Engineer: The target is an Imm33-like domain-containing protein from Pseudoduganella armeniaca.

Target sequence: MQEIRCPFVACDLNMKVGIARNVREGARPIHGVRIVPDAAISGWFFWGGEEAPSDDPDFYLPLHGVHLYEWAPLVLPYLGLAPGWRFIVTEEYEDVYHGAGLD

Starting antibody Fv: VH: QVQLQESGPGLVAPSQSLSITCTVSGFSLTSYIVNWVRQPPGKGLEWLGMISTKGKAFYNSALKSRLSISKDNSKSQVFLKMNSLHTDDTARYYCARDVGSILDYWGQGTTLTVSS VL: DIVLTQSPASLSASVGETVTITCRASGNIDNRVAWYQQKQGKSPQLLVYYASWLADGVPSRFSGSGSGTQYSLKINSLQPDDFGSYYCQHSSFRSVTFGGGTKLEIK

Backbone model:
């Protein structure tokens, strides 16, 4: 009976995402988290690899969402997840879940 | 209404192969990962492997050479095969649904005894 | 791969007592830990997920806590139905691992 359900929340691709350098460099898996959007910020943050994201203020680069087609096409199917939702993906693996404390 | 049910041979001789089928209902194998977990009598849980929503199998590295996991999405079935059985493989074998790194529904398990 | 070390391996306690079971990870797992209860002869059942969230129907006398590499399951005011085995679990994109288990017996 327990299904994880995620309401659709559109992501305007003219808004910005935060993306770690190693995603563009091909690191796997790719993680995504969505926090509540604000102004020009979509709420999306992406990083790669098995380690937790750094708290370095330059860890995430700002990127307009339209450039995800080039930089990280693997994340595109998930952009409609609501704030509070996360994913972990590779070409062969997908895990989509609600993250505690993100909403 | 979510259910998982394992079926297997019960008793198998050493050096033979095991085939166990997990039949699921109430959810789609294209939306949920399924794991195989075993438990020898009186011992803890040991993860054997999983099959992703995209059909890729991943295995416990210690057992990988003997394991094969596959599925048939249209029949709602996941298959576990283990070769070269020995008596240490005697255990209860479970399949479990996985979403968000949570094994939220488990089958009742099926007992395998490996004995001459 | 992450290794989970669970302690104690066994524990005897009386009804009404409070017990704590611990799970230590070999690396930071960022609260991606679940706890399962297994009663004798039954399948495991989810108790706690994401370190501290109770699964549906789980009594509030169960609680999970922790961060980083250290996690705990606390059972307040033990009831007769709480005796059995408890396992912590973590998953990554390529593997699942369980703690070694804790057998909780009636004193």

Analyst: All structures and outcomes here are predicted by a model, so real binding may differ.

Engineer: Numbering each chain sequentially, what does VH T53Y/R97L do, in CDR-H2 and CDR-H3?

Analyst: It is expected to be a much weaker binder than the start. VH Thr53 only grazes target Glu94, VH Arg97 has no lasting target contact, and the variant cannot be docked reliably. Those contacts don't explain the loss, though an arginine at the base of CDR-H3 may support the loop's shape.

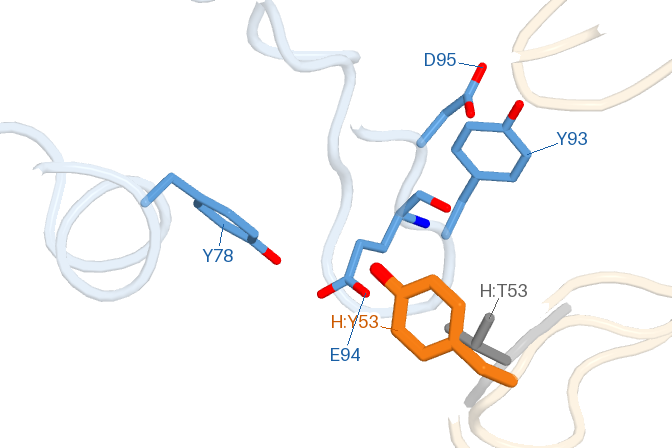
VH T53Y overlaid on the earlier pose near target Tyr93, Glu94 and Asp95, with the old side chain gray, the new orange and target residues blue. Each close-up shows one of several predicted models, with close polar atoms joined by dashes; the description keeps to bonds found in a majority of the models.

Engineer: How about VH V99S/I102S in CDR-H3, with VL F93I in CDR-L3?

Analyst: Expect a far weaker binder than the start. VL Phe93 lies against target Pro29, Glu50, Thr90 and Tyr93, while VH Val99 brushes target Asp95 and Val96 and VH Ile102 makes no regular contact. No dependable pose remains. Losing the broad ring may matter, but the serines also strip hydrophobic bulk from CDR-H3.

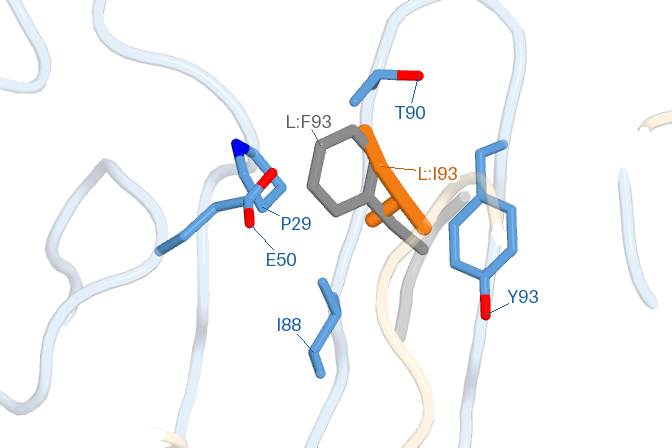
VL F93I among target Pro29, Glu50, Thr90 and Tyr93.

Engineer: And VH G26R in CDR-H1, with VL F93V?

Analyst: This too should be a much weaker binder, and its placement is uncertain. VH Gly26 has no stable target contact, so suspicion falls on valine being too small to cover the ring's patch. Replacing a glycine could also strain CDR-H1.

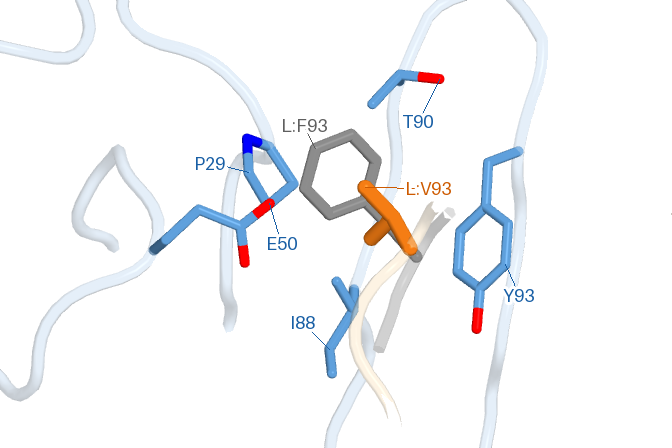
VL F93V beside target Pro29, Thr90 and Tyr93.

Engineer: What happens with VH I33L/S101T, in CDR-H1 and CDR-H3?

Analyst: A far weaker binder is predicted. In the start, VH Ile33 rests on target Tyr93, and VH Ser101 hydrogen-bonds to target Asp95 through both backbone and side chain. The swaps are conservative, but each changes side-chain branching, which may upset a close fit. The model finds no convincing pose.

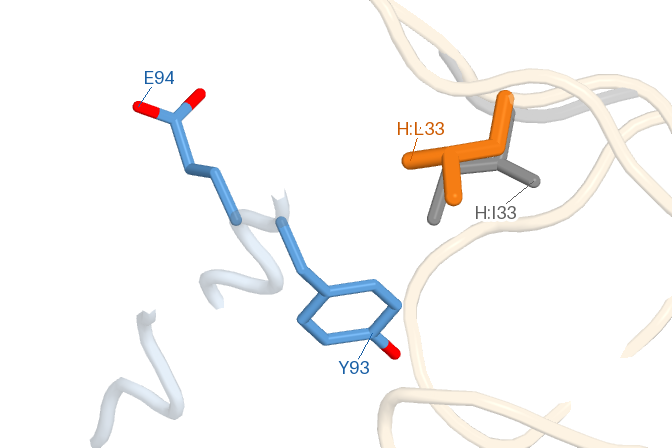
VH I33L superposed on the earlier pose near target Tyr93 and Glu94.

Engineer: What about VL N28E/R32W in CDR-L1?

Analyst: That design is expected to be a much weaker binder, with no trustworthy pose. Beforehand, VL Asn28 skims target Ala52 and VL Arg32 leans on target Tyr97. Adding an acid and removing a base plausibly suits this acidic surface poorly.

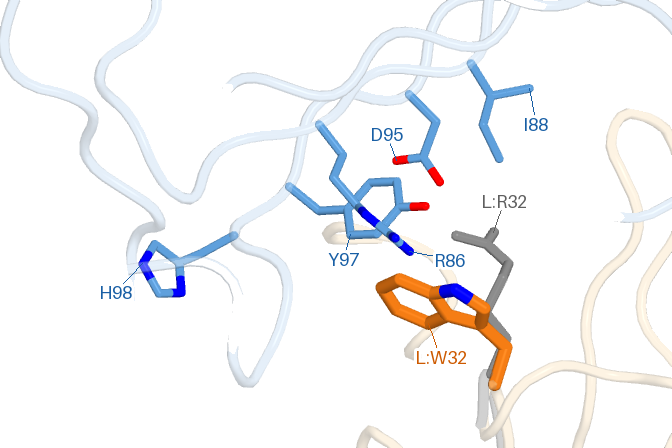
VL R32W overlaid on the earlier pose near target Ile88, Asp95 and Tyr97.

Engineer: Next is VH G100D in CDR-H3, with VL Y50M in CDR-L2.

Analyst: The prediction is a far weaker binder that never settles on the target. VH Gly100 makes a backbone hydrogen bond to target Asp95, so aspartate there would probably bring like charges together. Methionine also removes the VL Tyr50 ring that sits against target Tyr97.

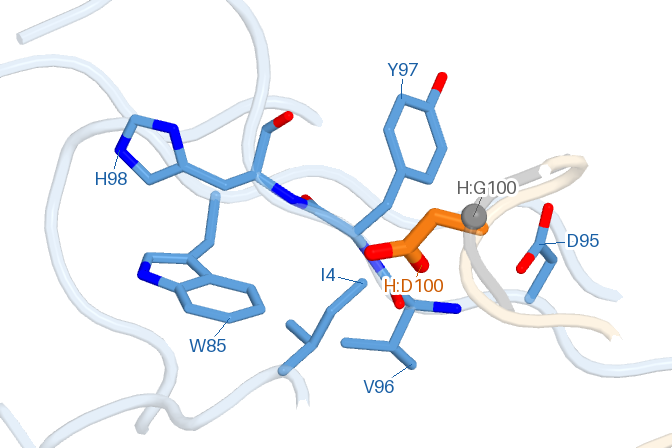
VH G100D placed on the earlier pose near target Asp95, Val96 and Tyr97.

Engineer: What does VH S101Y with VL F93Y give?

Analyst: It is expected to be a stronger binder, and it becomes the running best. VH Tyr101 trades the serine's hydrogen bonds to target Asp95 for packing on target Ile88. VL Tyr93 keeps target Pro29, Thr90 and Tyr93 but leaves Glu50.

The pose moves too. VH Ile33 reaches target Asp95, VH Thr53 hydrogen-bonds to target Glu94, and VH Val99 meets target Tyr97. VL Tyr50 loses that tyrosine, and VL Arg94 loses its salt bridge to target Glu50. Better nonpolar packing may outweigh these losses, though neither swap can be credited alone.

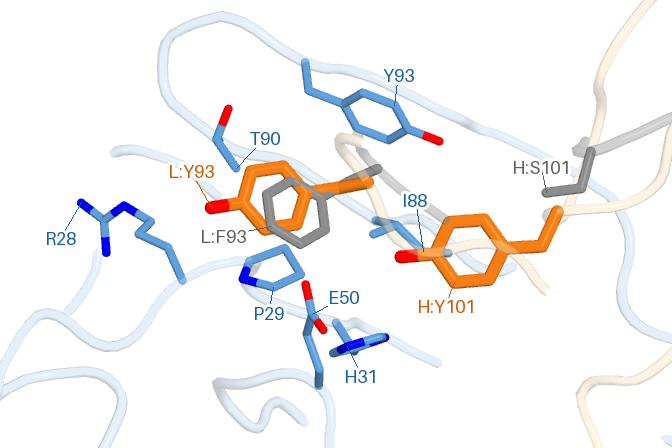
VL F93Y and VH S101Y with target Pro29, Glu50, Ile88, Thr90 and Tyr93.

Engineer: From there, what about VH Y101E with VL R32F?

Analyst: Compared with the running best, it should be a much weaker binder. Glutamate is a poor substitute for a ring against target Ile88, and phenylalanine cannot make the hydrogen bond VL Arg32 now gives to the backbone of target Glu50. Either might explain why no reliable pose emerges.

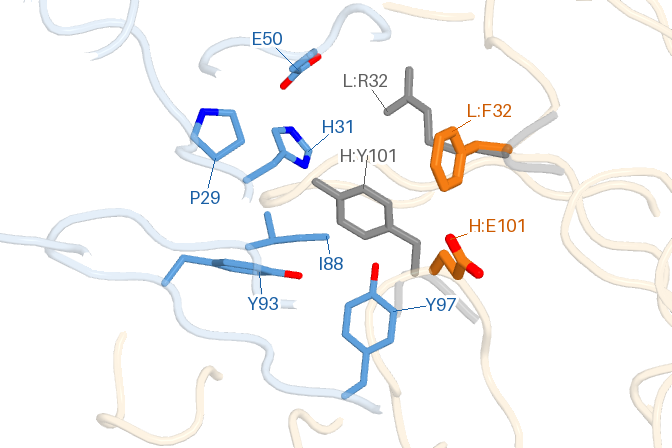
VH Y101E and VL R32F overlaid on the earlier pose near target Glu50, Ile88 and Tyr97.

Engineer: And VH K54H/V99H, in CDR-H2 and CDR-H3, with VL Y93L?

Analyst: A much weaker binder is expected, with its docking unresolved. In the running best, VH Lys54 hydrogen-bonds to the backbone of target Thr90 and lies along target Glu92 and Glu94, where a shorter, mostly neutral histidine probably fits less well. The other swaps alter the VH Val99 contact with target Tyr97 and again remove the ring at VL 93.

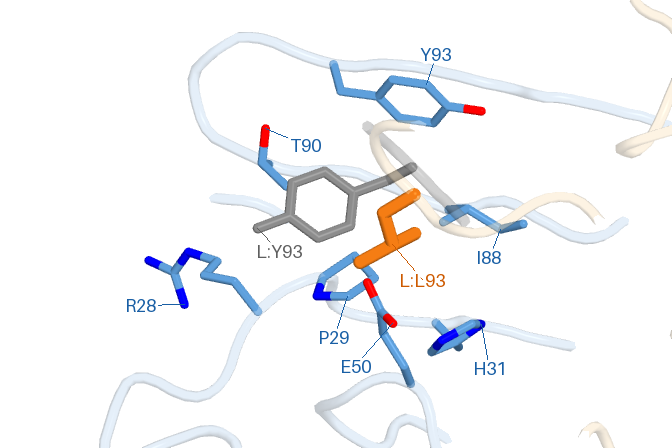
VL Y93L superposed on the earlier pose near target Pro29, Thr90 and Tyr93.

Engineer: How does VL D30F/R32K in CDR-L1 fare?

Analyst: This one is predicted to be a stronger binder and takes over as the running best. VL Asp30 touches target Ala52, whereas Phe30 lies against target Glu51. VL Lys32 keeps the arginine's hydrogen bond to the backbone of target Glu50, adds a salt bridge to that residue, and reaches target Leu102.

Elsewhere, VL Tyr50 gains target Gly101, while VH Lys54 lets go of target Thr90 and Glu92. Shedding an acid and pairing a base near the target's glutamates may both help.

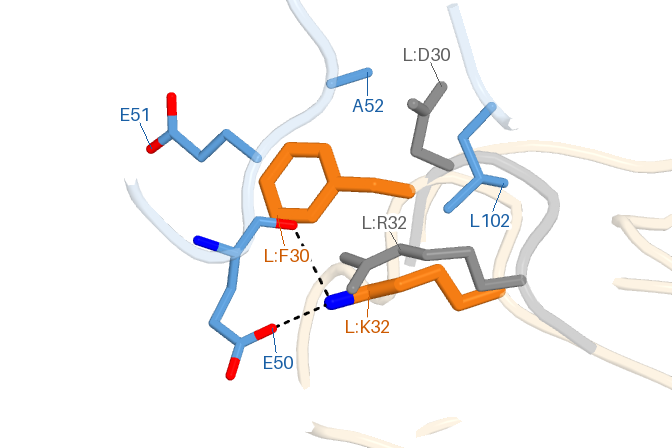
VL R32K/D30F with target Glu50, Glu51, Ala52 and Leu102.

Engineer: What about VH I33R/Y101R with VL Y93A?

Analyst: It is expected to be a far weaker binder, and no credible pose is found. The swaps replace VH Ile33 against target Tyr93 and Asp95, VH Tyr101 against target Ile88, and the VL Tyr93 ring over target Pro29. Positive charge apparently cannot make up for that packing, even on an acidic target.

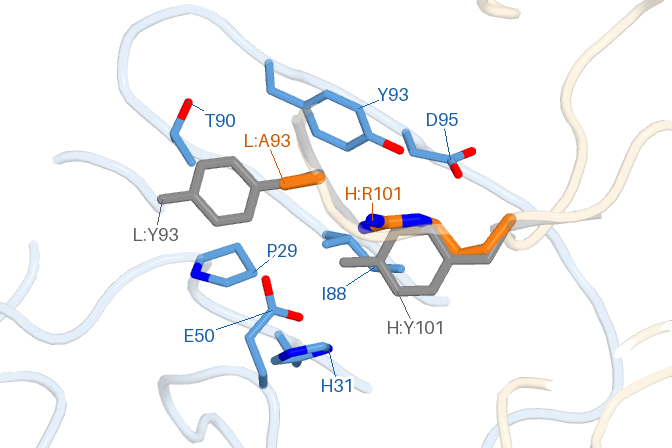
VH Y101R and VL Y93A overlaid on the earlier pose near target Pro29, Ile88 and Tyr93.

Engineer: And VH K56R in CDR-H2, with VL Y50N?

Analyst: Predictions make it a much weaker binder. VH Lys56 forms a salt bridge with target Glu92, and VL Tyr50 covers target Ala100, Gly101 and Leu102. In the variant's shifted pose, neither new residue holds a contact, and VL Lys32 loses target Leu102. Keeping the positive charge does not preserve the bridge, and asparagine may be too small and polar to replace the ring.

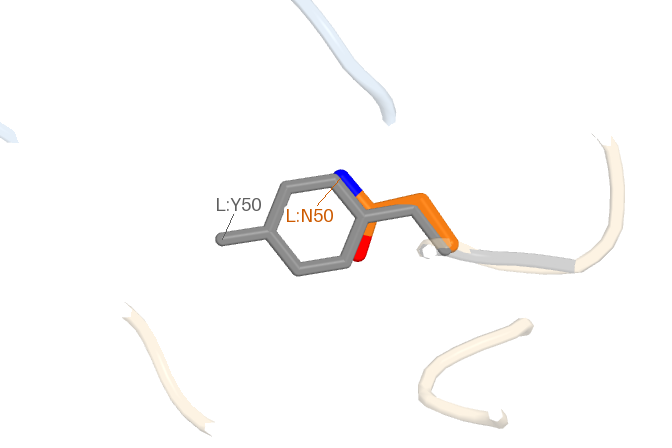
VL Y50N with the old binder laid onto the new pose, and no target residue near enough to draw.

Engineer: What comes of VH G100P with VL F30A?

Analyst: It should be a far weaker binder, without a well-defined pose. Proline restricts the loop and has no backbone NH, so it probably breaks the VH Gly100 hydrogen bond to target Asp95. Alanine also removes most of the side chain that VL Phe30 sets against target Glu51.

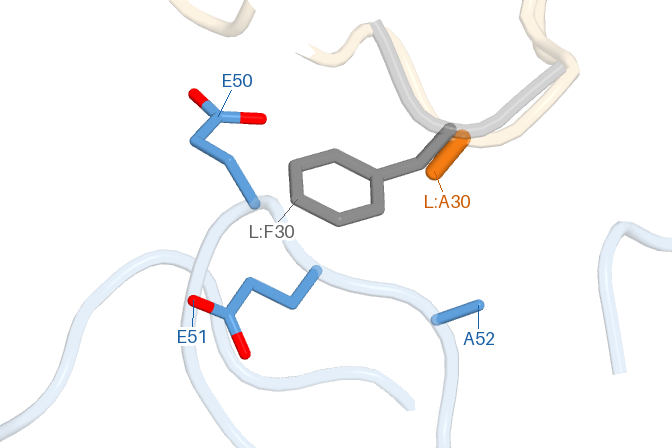
VL F30A placed on the earlier pose near target Glu50, Glu51 and Ala52.

Engineer: How about VH S31D/V99G/Y101R, across CDR-H1 and CDR-H3?

Analyst: The expected result is a much weaker binder whose position is unclear. VH Ser31 hydrogen-bonds to target Glu3, which aspartate would likely repel. Glycine removes the VH Val99 side chain from target Tyr97, and arginine again replaces the ring on target Ile88. Their shares can't be separated.

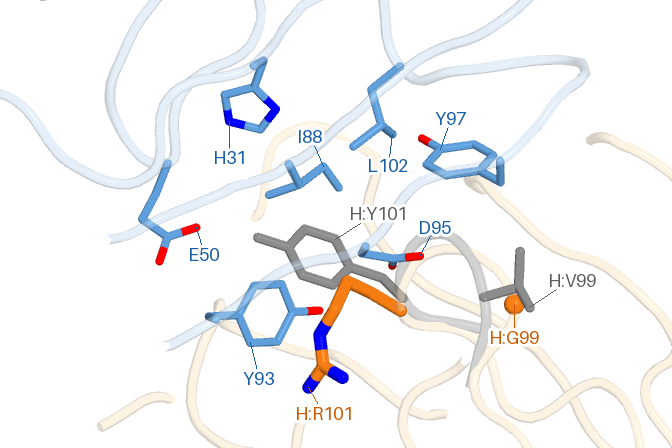
VH Y101R/V99G overlaid on the earlier pose near target Ile88, Asp95 and Tyr97.

Engineer: What does VH D98N/D104Y in CDR-H3, with VL F30N, do?

Analyst: It is expected to be a stronger binder, making it the running best. VH Asp98 sits close to the like charge of target Asp95, while neutral Asn98 just brushes that residue and target Tyr93. VH Asp104 has no lasting contact, but Tyr104 packs against target Leu102. VL Asn30 still meets target Glu51, so that contact needs no ring.

VH Val99 gains target Gly101, VH Ile102 joins in on target Leu102, and VH Tyr105 hydrogen-bonds to the backbone of target Asp103. Meanwhile VH Phe58, VL Lys32 and VL Tyr50 lose target Tyr93, Leu102 and Ala100, respectively. Less repulsion and a better hold on the target's tail plausibly account for the gain.

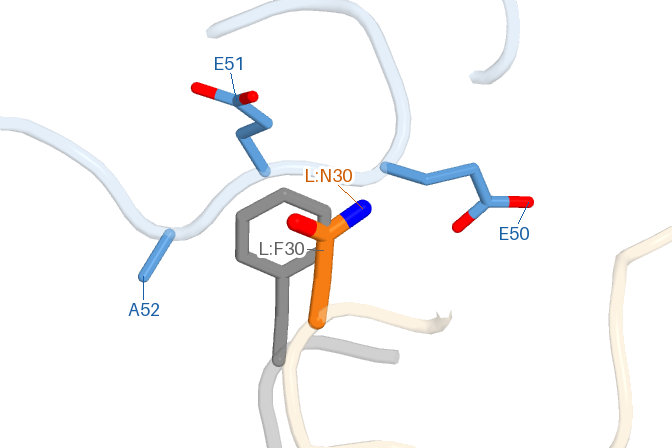
VL F30N beside target Glu50, Glu51 and Ala52.

Engineer: And VH T53K with VL Y49N, a framework swap?

Analyst: Against the running best, a far weaker binder is predicted, and no firm pose survives. VH Thr53 hydrogen-bonds to target Glu94, and lysine may be too long for that spot despite its complementary charge. Asparagine removes the VL Tyr49 ring from target Ala100 and Leu102.

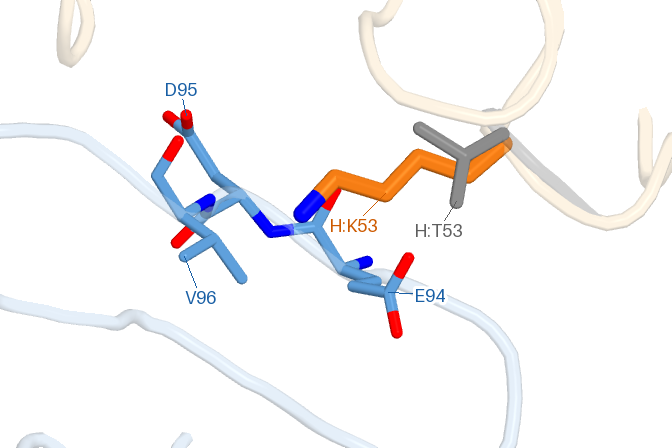
VH T53K superposed on the earlier pose near target Glu94, Asp95 and Val96.

Engineer: What about VH I33V with VL Y50W?

Analyst: That is expected to be a weaker binder. The shorter VH Val33 keeps target Tyr93 but loses Asp95. VL Trp50 packs against target Tyr97, which the tyrosine only grazes, and VH Lys54 regains its hydrogen bond to the backbone of target Thr90. With gains as well as a loss, the contacts don't clearly explain the decline.

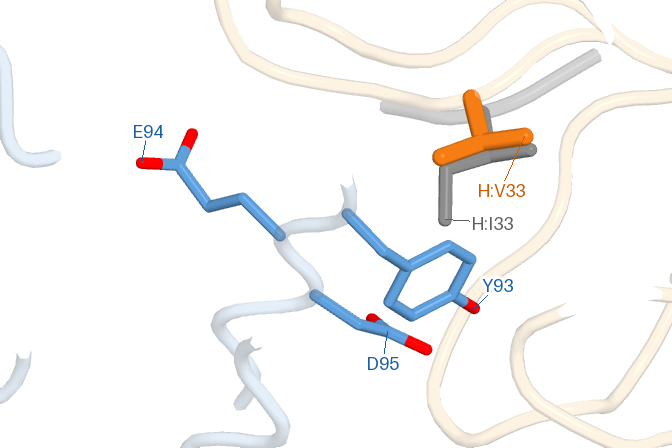
VH I33V with target Tyr93, Glu94 and Asp95.

Engineer: And VH Y101A with VL Y93K?

Analyst: It should be a much weaker binder, and it cannot be placed with confidence. In the running best, VH Tyr101 hydrogen-bonds to target Glu50 and packs against it, Ile88 and Tyr93. VL Tyr93 covers target Pro29, Thr90 and Tyr93. Removing both rings probably leaves this patch poorly filled.

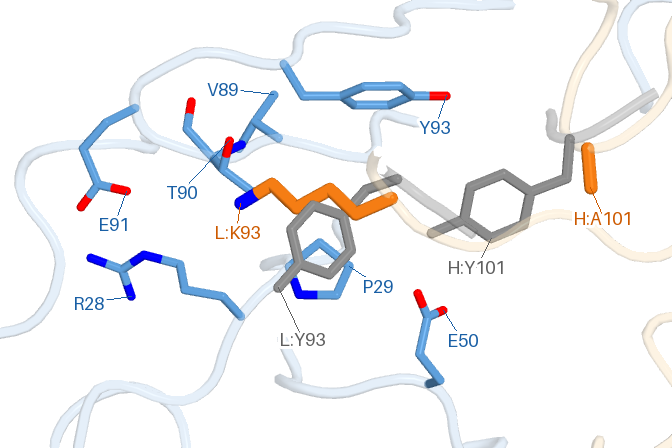
VL Y93K and VH Y101A overlaid on the earlier pose near target Pro29, Glu50, Thr90 and Tyr93.

Engineer: Which design is best overall?

Analyst: The one carrying VH D98N/S101Y/D104Y and VL D30N/R32K/F93Y. It is expected to be a much stronger binder than the start, though its modelled interface is only moderately certain.

Final sequences: VH: QVQLQESGPGLVAPSQSLSITCTVSGFSLTSYIVNWVRQPPGKGLEWLGMISTKGKAFYNSALKSRLSISKDNSKSQVFLKMNSLHTDDTARYYCARNVGYILYYWGQGTTLTVSS VL: DIVLTQSPASLSASVGETVTITCRASGNINNKVAWYQQKQGKSPQLLVYYASWLADGVPSRFSGSGSGTQYSLKINSLQPDDFGSYYCQHSSYRSVTFGGGTKLEIK

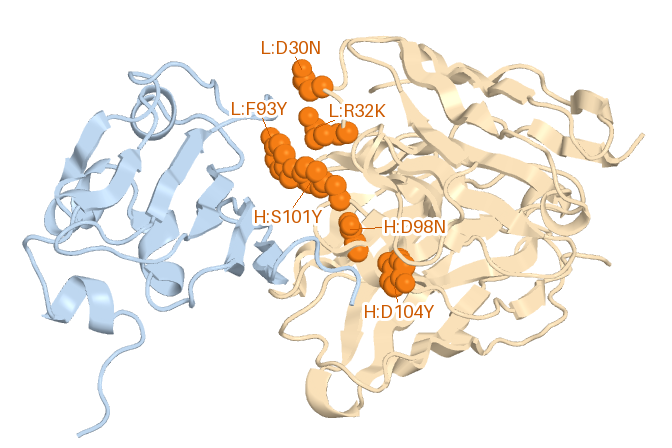
The final complex, with the target pale blue, the binder pale orange and side chains changed from the start as orange spheres.

Engineer: So what does this target want from a binder?

Analyst: The predictions favor aromatic rings at VH 101 and VL 93, covering target Pro29, Ile88, Thr90 and Tyr93, with VH Ile33 and Met50 also against that tyrosine. They favor hydrophobic cover for the tail around target Leu102, from VH Ile102 and Tyr104 and VL Leu46 and Tyr49, with VH Val99 on target Tyr97 and Gly101.

The target's acids appear to want well-placed partners: VL Lys32 for Glu50, VH Thr53 for Glu94, and the VH Gly100 backbone for Asp95. VH Ser52 and Lys56 flank target Glu92.

The predictions argue against acids near those residues, as at VH 98 and VL 30, against replacing VH Gly100, and against trading packed rings for small, aliphatic or charged side chains. Every design changes several residues, so these preferences for single positions remain inferences.